# Reshaping a nanobody against a DUF2203 protein

Our target was a DUF2203 domain-containing protein from Calditrichota: MNYRHDKHFTIAEAIQSLYNHHSIIEKMQVLSQQLLSSGYDIRQHRSVPAKQTLPKEFTQLLDVIRKLESAGILVKDIEQGIVDFPHLRENGDEVYLCFKLGEELIQYWHSLDGGFISRQLLDQI

Our binder began as this nanobody: QVQLQESGGGLVQAGGSLRLSCAASGNISGIKYSGWYRQAPGKEREFVAAITRLGLIYYADSVKGRFTISRDNAKNTVYLQMNSLKPEDTAVYYCASRLPSYWGQGTQVTVSS

Predicted starting complex, target first:
Amino acid sequence: MNYRHDKHFTIAEAIQSLYNHHSIIEKMQVLSQQLLSSGYDIRQHRSVPAKQTLPKEFTQLLDVIRKLESAGILVKDIEQGIVDFPHLRENGDEVYLCFKLGEELIQYWHSLDGGFISRQLLDQI
Amino acid sequence: QVQLQESGGGLVQAGGSLRLSCAASGNISGIKYSGWYRQAPGKEREFVAAITRLGLIYYADSVKGRFTISRDNAKNTVYLQMNSLKPEDTAVYYCASRLPSYWGQGTQVTVSS
């Protein structure tokens, strides 16, 4: 088997992990809003002037992203609070279970090469 | 704005059954999902079962086949039928209307060996 990820969640494991990390995902979104409102563009890849110091909120944002990713949760959109959980469907397909802040629970999945807009509702077990 | 009240806990012998209820009041139009979590002393709160507004049902592996979640929309109440109880099911059981924004006060379940 050639899977992209070493860690896979069952749906129940993803729900547990989401419960454990939900406040961290919320903090991620709050930190991104604070940085944006202060004029810092977290999505810029170009160098900043050498004298510019990093805001403490950016350091905190990197820490929360690292915590999520060390738990096997993939951060897909920082500002919208979109995360994915690698999952094996019953047919053996490797997919992502997908959650966005504001949704009631993990109810959607998409292919590894798809994205948020390609999400499909989970089948009833 | 939504108030959740758990009930139905108690002391039961191993192998016995209990039925927990989670009644919602207040602005109940805001209830989007119902889930049960439990916390034993010295342990993290863990997922037990959930039923979504769309009717998707999930169980933790440790309770699958023994517990059944159901919903009575006319009463705005979610039930957790717990059968074949084991001492390791001993915990405070909490219901939640969504992740992880609000909890009731919990109901104690104690399973004696």

Let's start with the site. One part was helical, presenting target I11, I15, L18, Y19 and H22. The other consisted mainly of loops, carrying target E104, L105, Q107, L121 and L122. The binder's framework and CDR3 lay along the helical part, while CDR1 and CDR2 reached the loops.

Every structure and outcome here was predicted by a model, and none was verified by experiment. Numbering runs sequentially along each chain, without an antibody scheme. Each variant was built on the best design so far, which I'll call the working design.

## Y33R and G55V

Binder Y33, in CDR1, rested against target E104 and L105, while G55, in CDR2, had no steady partner. Y33R with G55V was expected to lower affinity sharply. The model could no longer place the binder reliably. Arginine may have suited L105 poorly, or valine may have strained a turn that needed glycine.

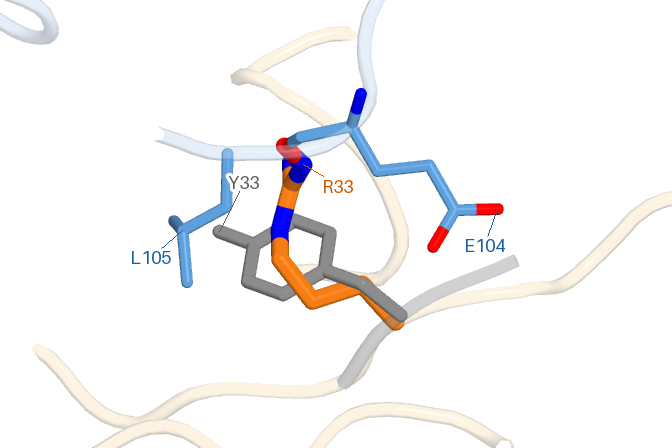
Y33R beside target E104 and L105, with the old side chain gray, the new one orange and target residues blue. These views use one predicted model apiece and draw its polar contacts as dashes; the discussion ignores those that don't recur across predictions.

## L56N and Y58K

In CDR2, L56 grazed target Q107 and L122, and Y58 lay across I11, I15, L105 and L122. Against the working design, L56N with Y58K lost heavily on predicted binding. Again, no dependable arrangement emerged. Burying a charge among those hydrophobic residues was a plausible cost, though asparagine may have contributed.

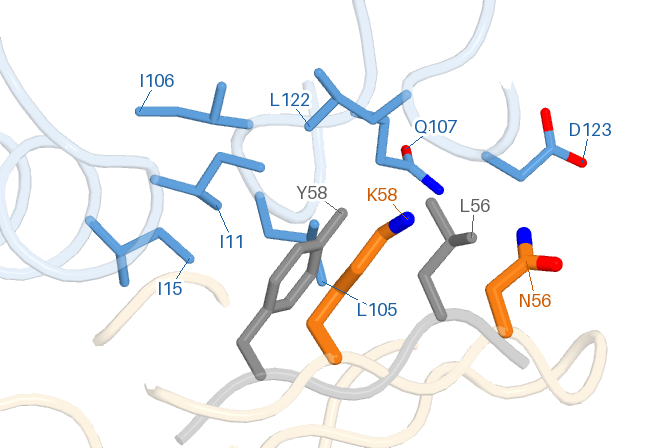
Y58K and L56N near target I11, I15, L105, Q107 and L122.

## L54Q and L99T

Binder L54, in CDR2, touched target L121, and L99, in CDR3, touched L18. Introducing L54Q and L99T kept predicted affinity about level, so neither was retained. The glutamine hydrogen-bonded to target Q107, while the threonine met Y19 and made a backbone hydrogen bond to H22. Polar contacts perhaps offset the lost packing.

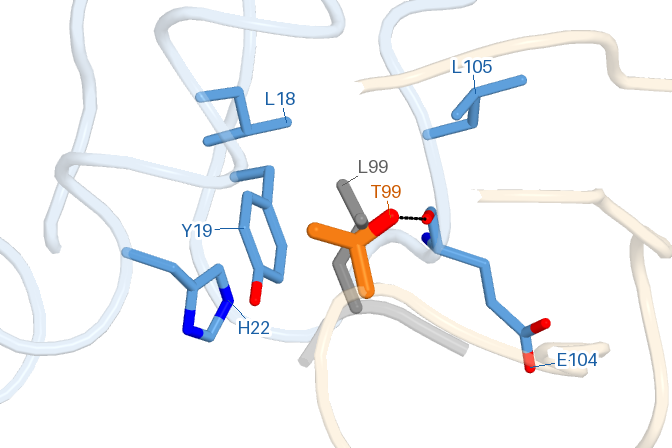
L99T among target L18, Y19, H22, E104 and L105.

## P100F

Next door in CDR3, P100 sat against target H22. Introducing P100F would, the model predicted, raise binding greatly, and this became the working design. The ring spanned target L18, Y19 and H22, and binder L99 now reached target F99 and E104. A broad aromatic face probably covered helical surface that proline had left open.

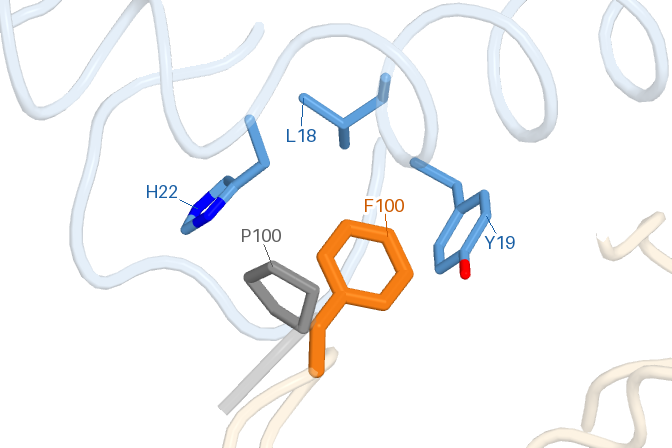
P100F against target L18, Y19 and H22.

## A50G and Y58W

Back in CDR2, A50 brushed target L105, and Y58 covered I11, I15, L105 and L122. A50G with Y58W was expected to lower affinity. Neither new residue held target L105. Binder Y33 lost target E104, although K32 gained a backbone hydrogen bond to it, and binder D61 approached the like-charged target E13. The larger ring may have unsettled the fit, but so might the glycine.

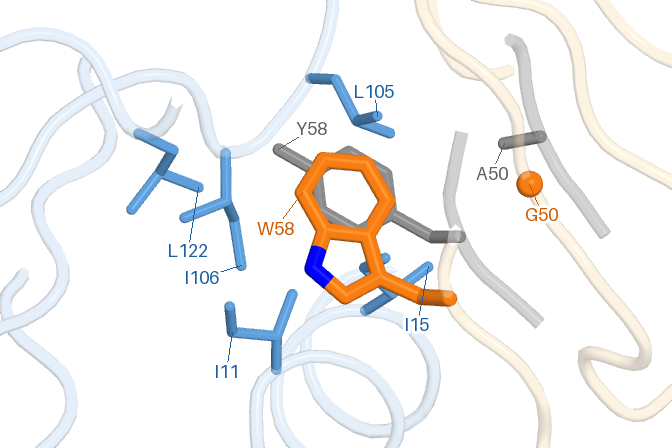
Y58W and A50G near target I11, I15, L105 and L122.

## Y58L and F100W

Here two binder rings changed: Y58 on the hydrophobic patch, and F100 on target L18, Y19 and H22. Against the working design, Y58L with F100W lost on modelled binding. Tryptophan kept those three partners, while leucine held only target I11 and I15. Either losing a flat ring at 58 or adding bulk at 100 could have been responsible.

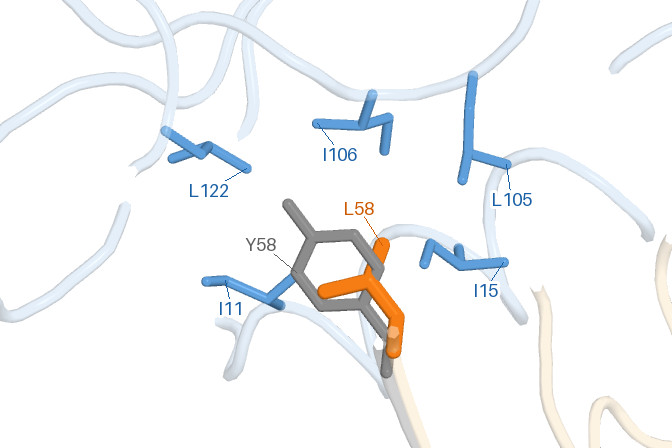
Y58L beside target I11, I15, L105 and L122.

## T52V and R98G

Binder T52, in CDR2, touched target L105, while R98, in CDR3, had no lasting contact. Introducing T52V and R98G raised predicted affinity, and both joined the working design. Valine nestled against target E104, L105 and Q107, and glycine found no partner. Trading a hydroxyl for a methyl plausibly improved packing, though R98G could have helped through charge or loop shape.

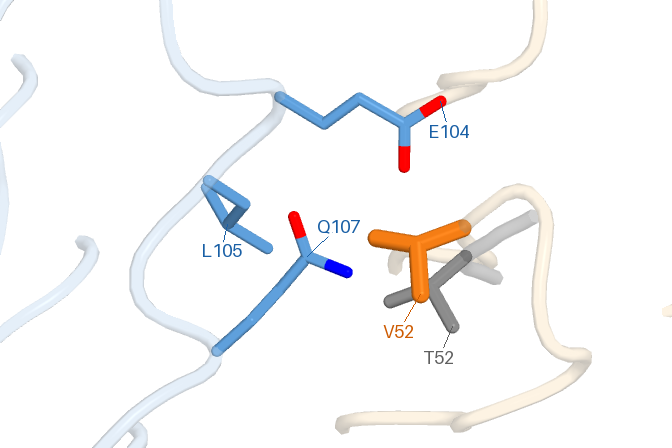
T52V against target E104, L105 and Q107.

## Y58E and F100L

By now, binder Y58 also hydrogen-bonded to the backbone of target I106, and F100 still covered L18, Y19 and H22. Introducing Y58E and F100L was predicted to lower binding severely. The whole binder shifted: glutamate hydrogen-bonded to the backbone of target I11 and A12, leucine moved onto I15, Q16 and Y19, and framework Y37 and R45 lost their hold on the helix. The hydrophobic patch probably disfavored a charge, but the ring at 100 had gone too.

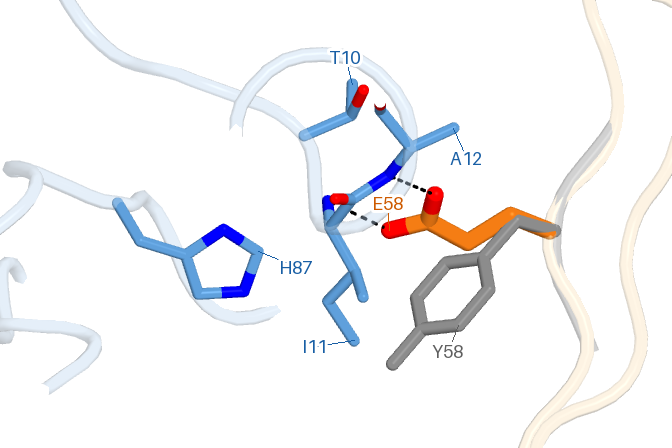
Y58E near target T10, I11, A12 and H87, with the old binder laid onto the new pose.

## V52S and Y59W

Binder V52 contacted target E104, L105 and Q107, while Y59, also in CDR2, skimmed A12. V52S with Y59W was expected to lower affinity. Tryptophan stayed peripheral, serine scarcely reached target L105, and binder R53, L54 and Y58 each lost an interaction. Valine's nonpolar bulk may have been bracing the loop.

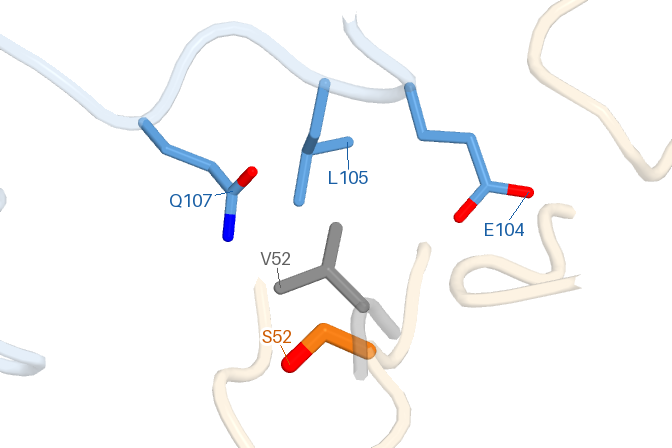
V52S beside target E104, L105 and Q107.

## L56M

Binder L56 now leaned on target D123. Against the working design, L56M roughly tied on predicted binding and was not kept. Methionine met target Q107 instead. Binder Y33 gained a backbone hydrogen bond to target E104 as Y58 lost its bond to I106, perhaps an even trade.

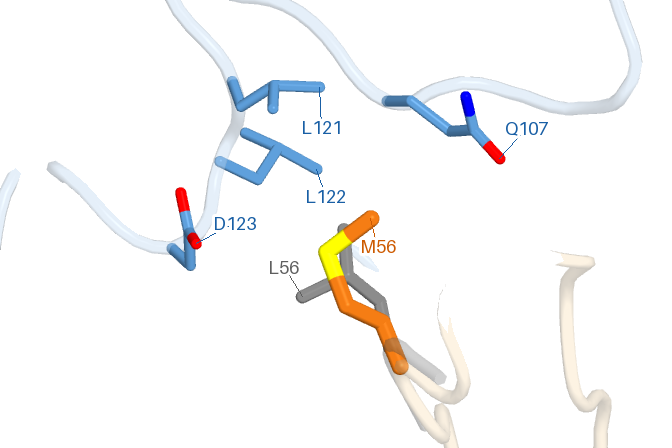
L56M near target Q107, L121, L122 and D123.

## Y59R and F100V

Binder Y59 lay at the rim by target A12, and F100 lay over L18, Y19 and H22. Introducing Y59R and F100V lowered computed affinity steeply. Arginine remained marginal, and valine missed target L18, although binder L99 picked it up. CDR2 also loosened. I'd suspect the missing ring, though the mutations came together.

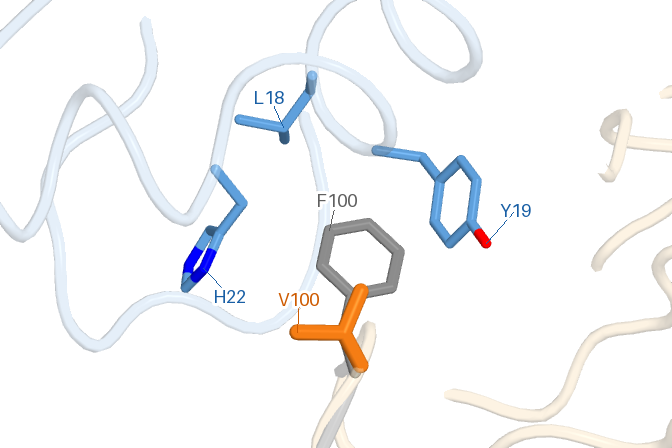
F100V beside target L18, Y19 and H22.

## L56I and F100Y

Binder L56 touched target D123, and F100 occupied its helical patch. Introducing L56I and F100Y would, by prediction, leave binding intact, and the working design stood. Isoleucine only brushed target L121. Tyrosine preserved the ring's contacts and hydrogen-bonded to the backbone of target Y19, while binder R53 gained a salt bridge to E104. Keeping the ring probably mattered more than adding polar bonds.

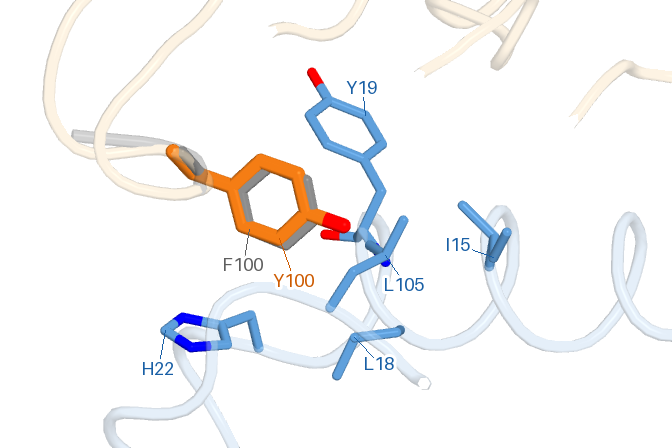
F100Y among target I15, L18, Y19, H22 and L105.

## Y58H

Recall that binder Y58 covered target I11, I15, L105 and L122 and bonded to I106. Y58H was expected to leave affinity about unchanged, and was not adopted. Histidine kept only target I11 and I15. Binder R53 and L54 lost contacts, while L56 gained target Q107. These contacts did not explain the tie, though a compact aromatic ring may have sufficed.

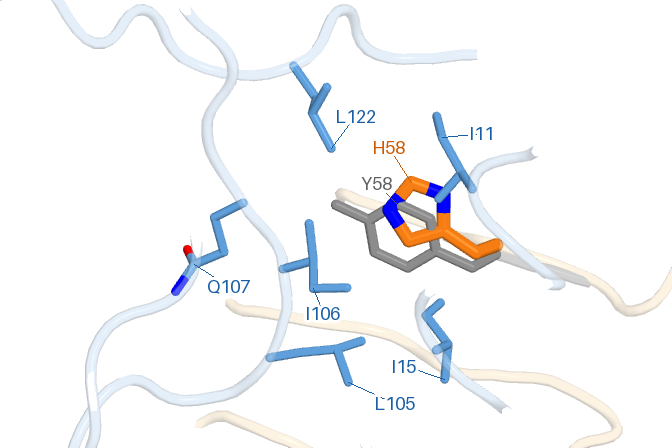
Y58H near target I11, I15, L105, I106 and L122.

## Y33Q

Binder Y33 still rested on target E104 and L105. Against the working design, Y33Q came out about even on modelled binding, so tyrosine stayed. Glutamine held only target E104, with which binder R53 formed a salt bridge. This ring was apparently dispensable.

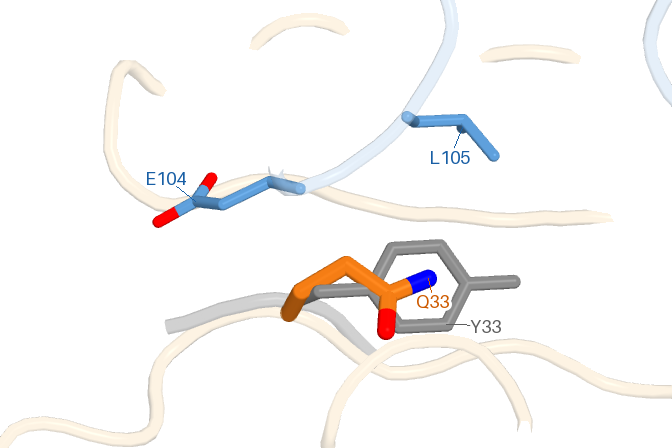
Y33Q beside target E104 and L105.

## L99F

Binder L99 fitted against the target's F99, E104 and L105. Introducing L99F lowered predicted affinity drastically. Yet the new ring kept those partners and added target L18 and H22, so lost contacts were no explanation. It may have crowded binder F100, which used the same surface.

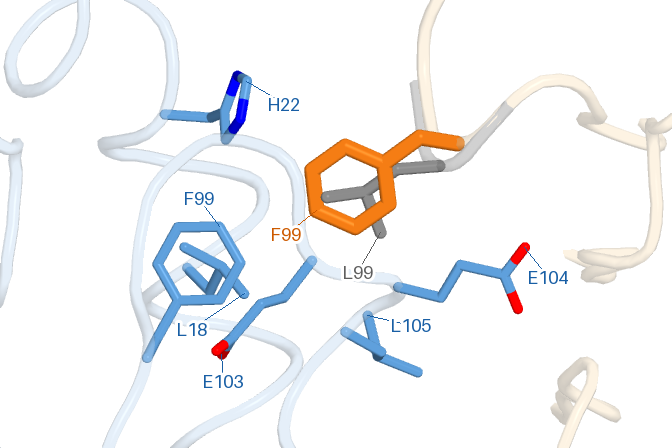
Binder L99F among target L18, H22, F99, E104 and L105.

## K32N and L54R

Binder K32, in CDR1, grazed target E104, and L54 lay against L121. Introducing K32N and L54R was predicted to raise binding, and both entered the working design. The new residues kept the same partners, leaving the gain unexplained. Arginine's long stem could pack much as leucine did, and its charge perhaps suited this acidic target, but neither mutation was tested alone.

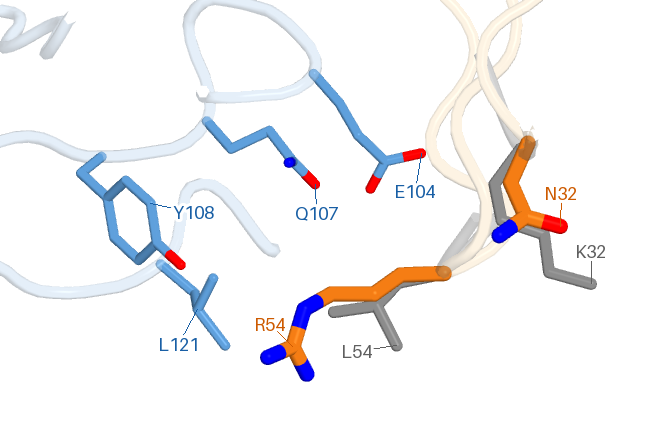
L54R and K32N near target E104, Q107, Y108 and L121.

## V52Q

Binder V52 sat among target E104, L105 and Q107. V52Q was expected to lower affinity. Glutamine retained only target L105, and binder Y58 lost its hydrogen bond to I106. Together with the serine variant, this suggested a preference for something compact and nonpolar.

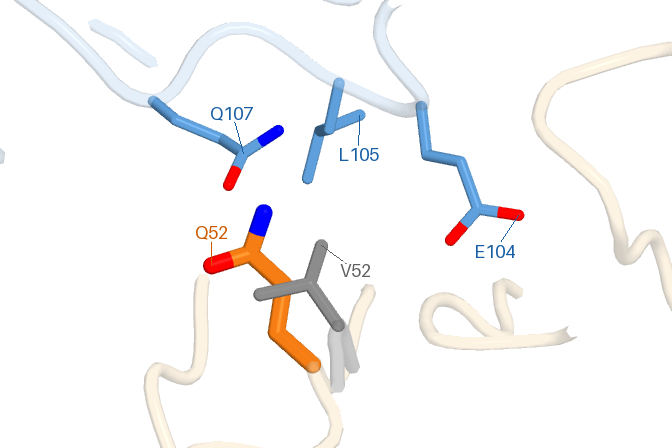
V52Q beside target E104, L105 and Q107.

## Y59F and F100L

Binder Y59 hardly met target A12, whereas F100 spread over L18, Y19 and H22. Against the working design, Y59F with F100L lost badly on predicted binding. Position 59 stayed peripheral, leucine missed target L18, and binder V52 and R53 each lost a contact. Position 100 seemed the likelier cause.

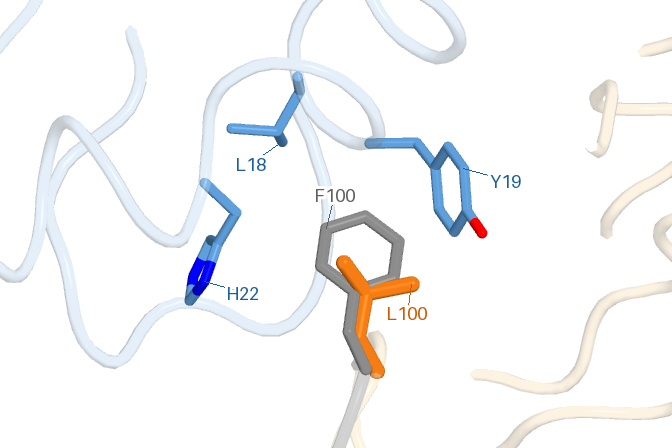
F100L near target L18, Y19 and H22.

## F100L

Now take F100L alone, replacing the binder's ring on target L18, Y19 and H22. Introducing it lowered computed affinity greatly. Leucine again missed target L18, and CDR2 lost hydrogen bonds to E104 and I106. This mutation was therefore enough for a large predicted loss, suggesting that hydrophobicity could not replace the ring's shape and reach.

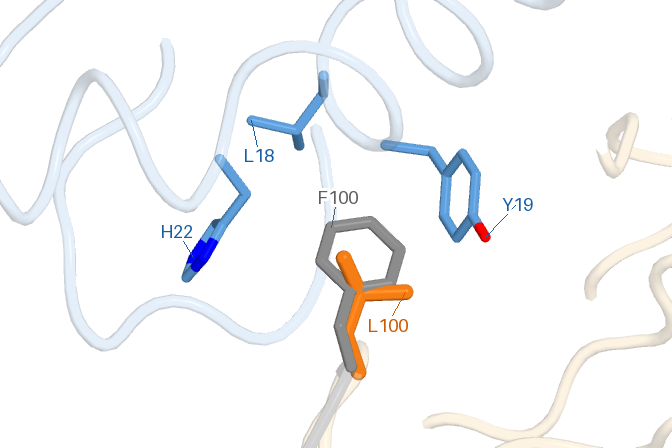
F100L as a single mutation, beside target L18, Y19 and H22.

## K32N, T52V, L54R, R98G and P100F together

The best design overall carried these mutations: QVQLQESGGGLVQAGGSLRLSCAASGNISGINYSGWYRQAPGKEREFVAAIVRRGLIYYADSVKGRFTISRDNAKNTVYLQMNSLKPEDTAVYYCASGLFSYWGQGTQVTVSS

Its interface was modelled with confidence, and its predicted binding was far better than the starting nanobody's.

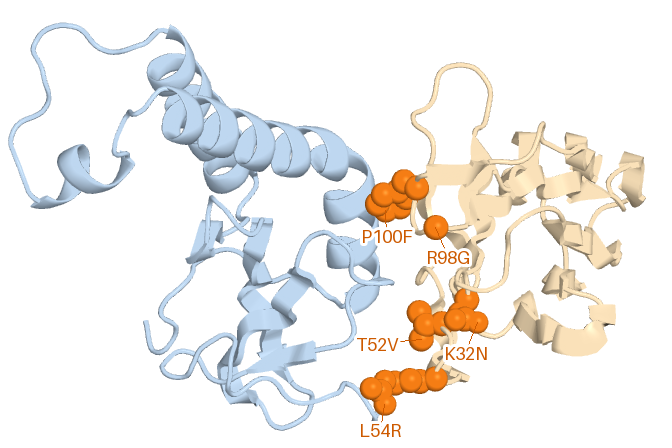
The final complex, with the target pale blue, the binder pale orange and the side chains that differ from the start as orange spheres.

So what did this target want? Most clearly, the predictions favored phenylalanine or tyrosine at binder position 100, across target L18, Y19 and H22, with leucine beside it at 99. They favored tyrosine or histidine at 58, on target I11 and I15, and a compact valine at 52, by E104, L105 and Q107. Binder framework residues Y37, R45, F47 and W103 supported the helical side, while Y33 and R53 made backbone hydrogen bonds to target E104. Binder positions 33, 54 and 56 allowed some variety, and N32, R54 and G98 were favored only as members of pairs.

The predictions argued against aliphatic residues at binder position 100, phenylalanine at 99, polar replacements at 52 and, on evidence from paired mutations, charges at 58. They favored side chains shaped to fit the target's hydrophobic patches, and extra contacts alone were no guarantee of improvement.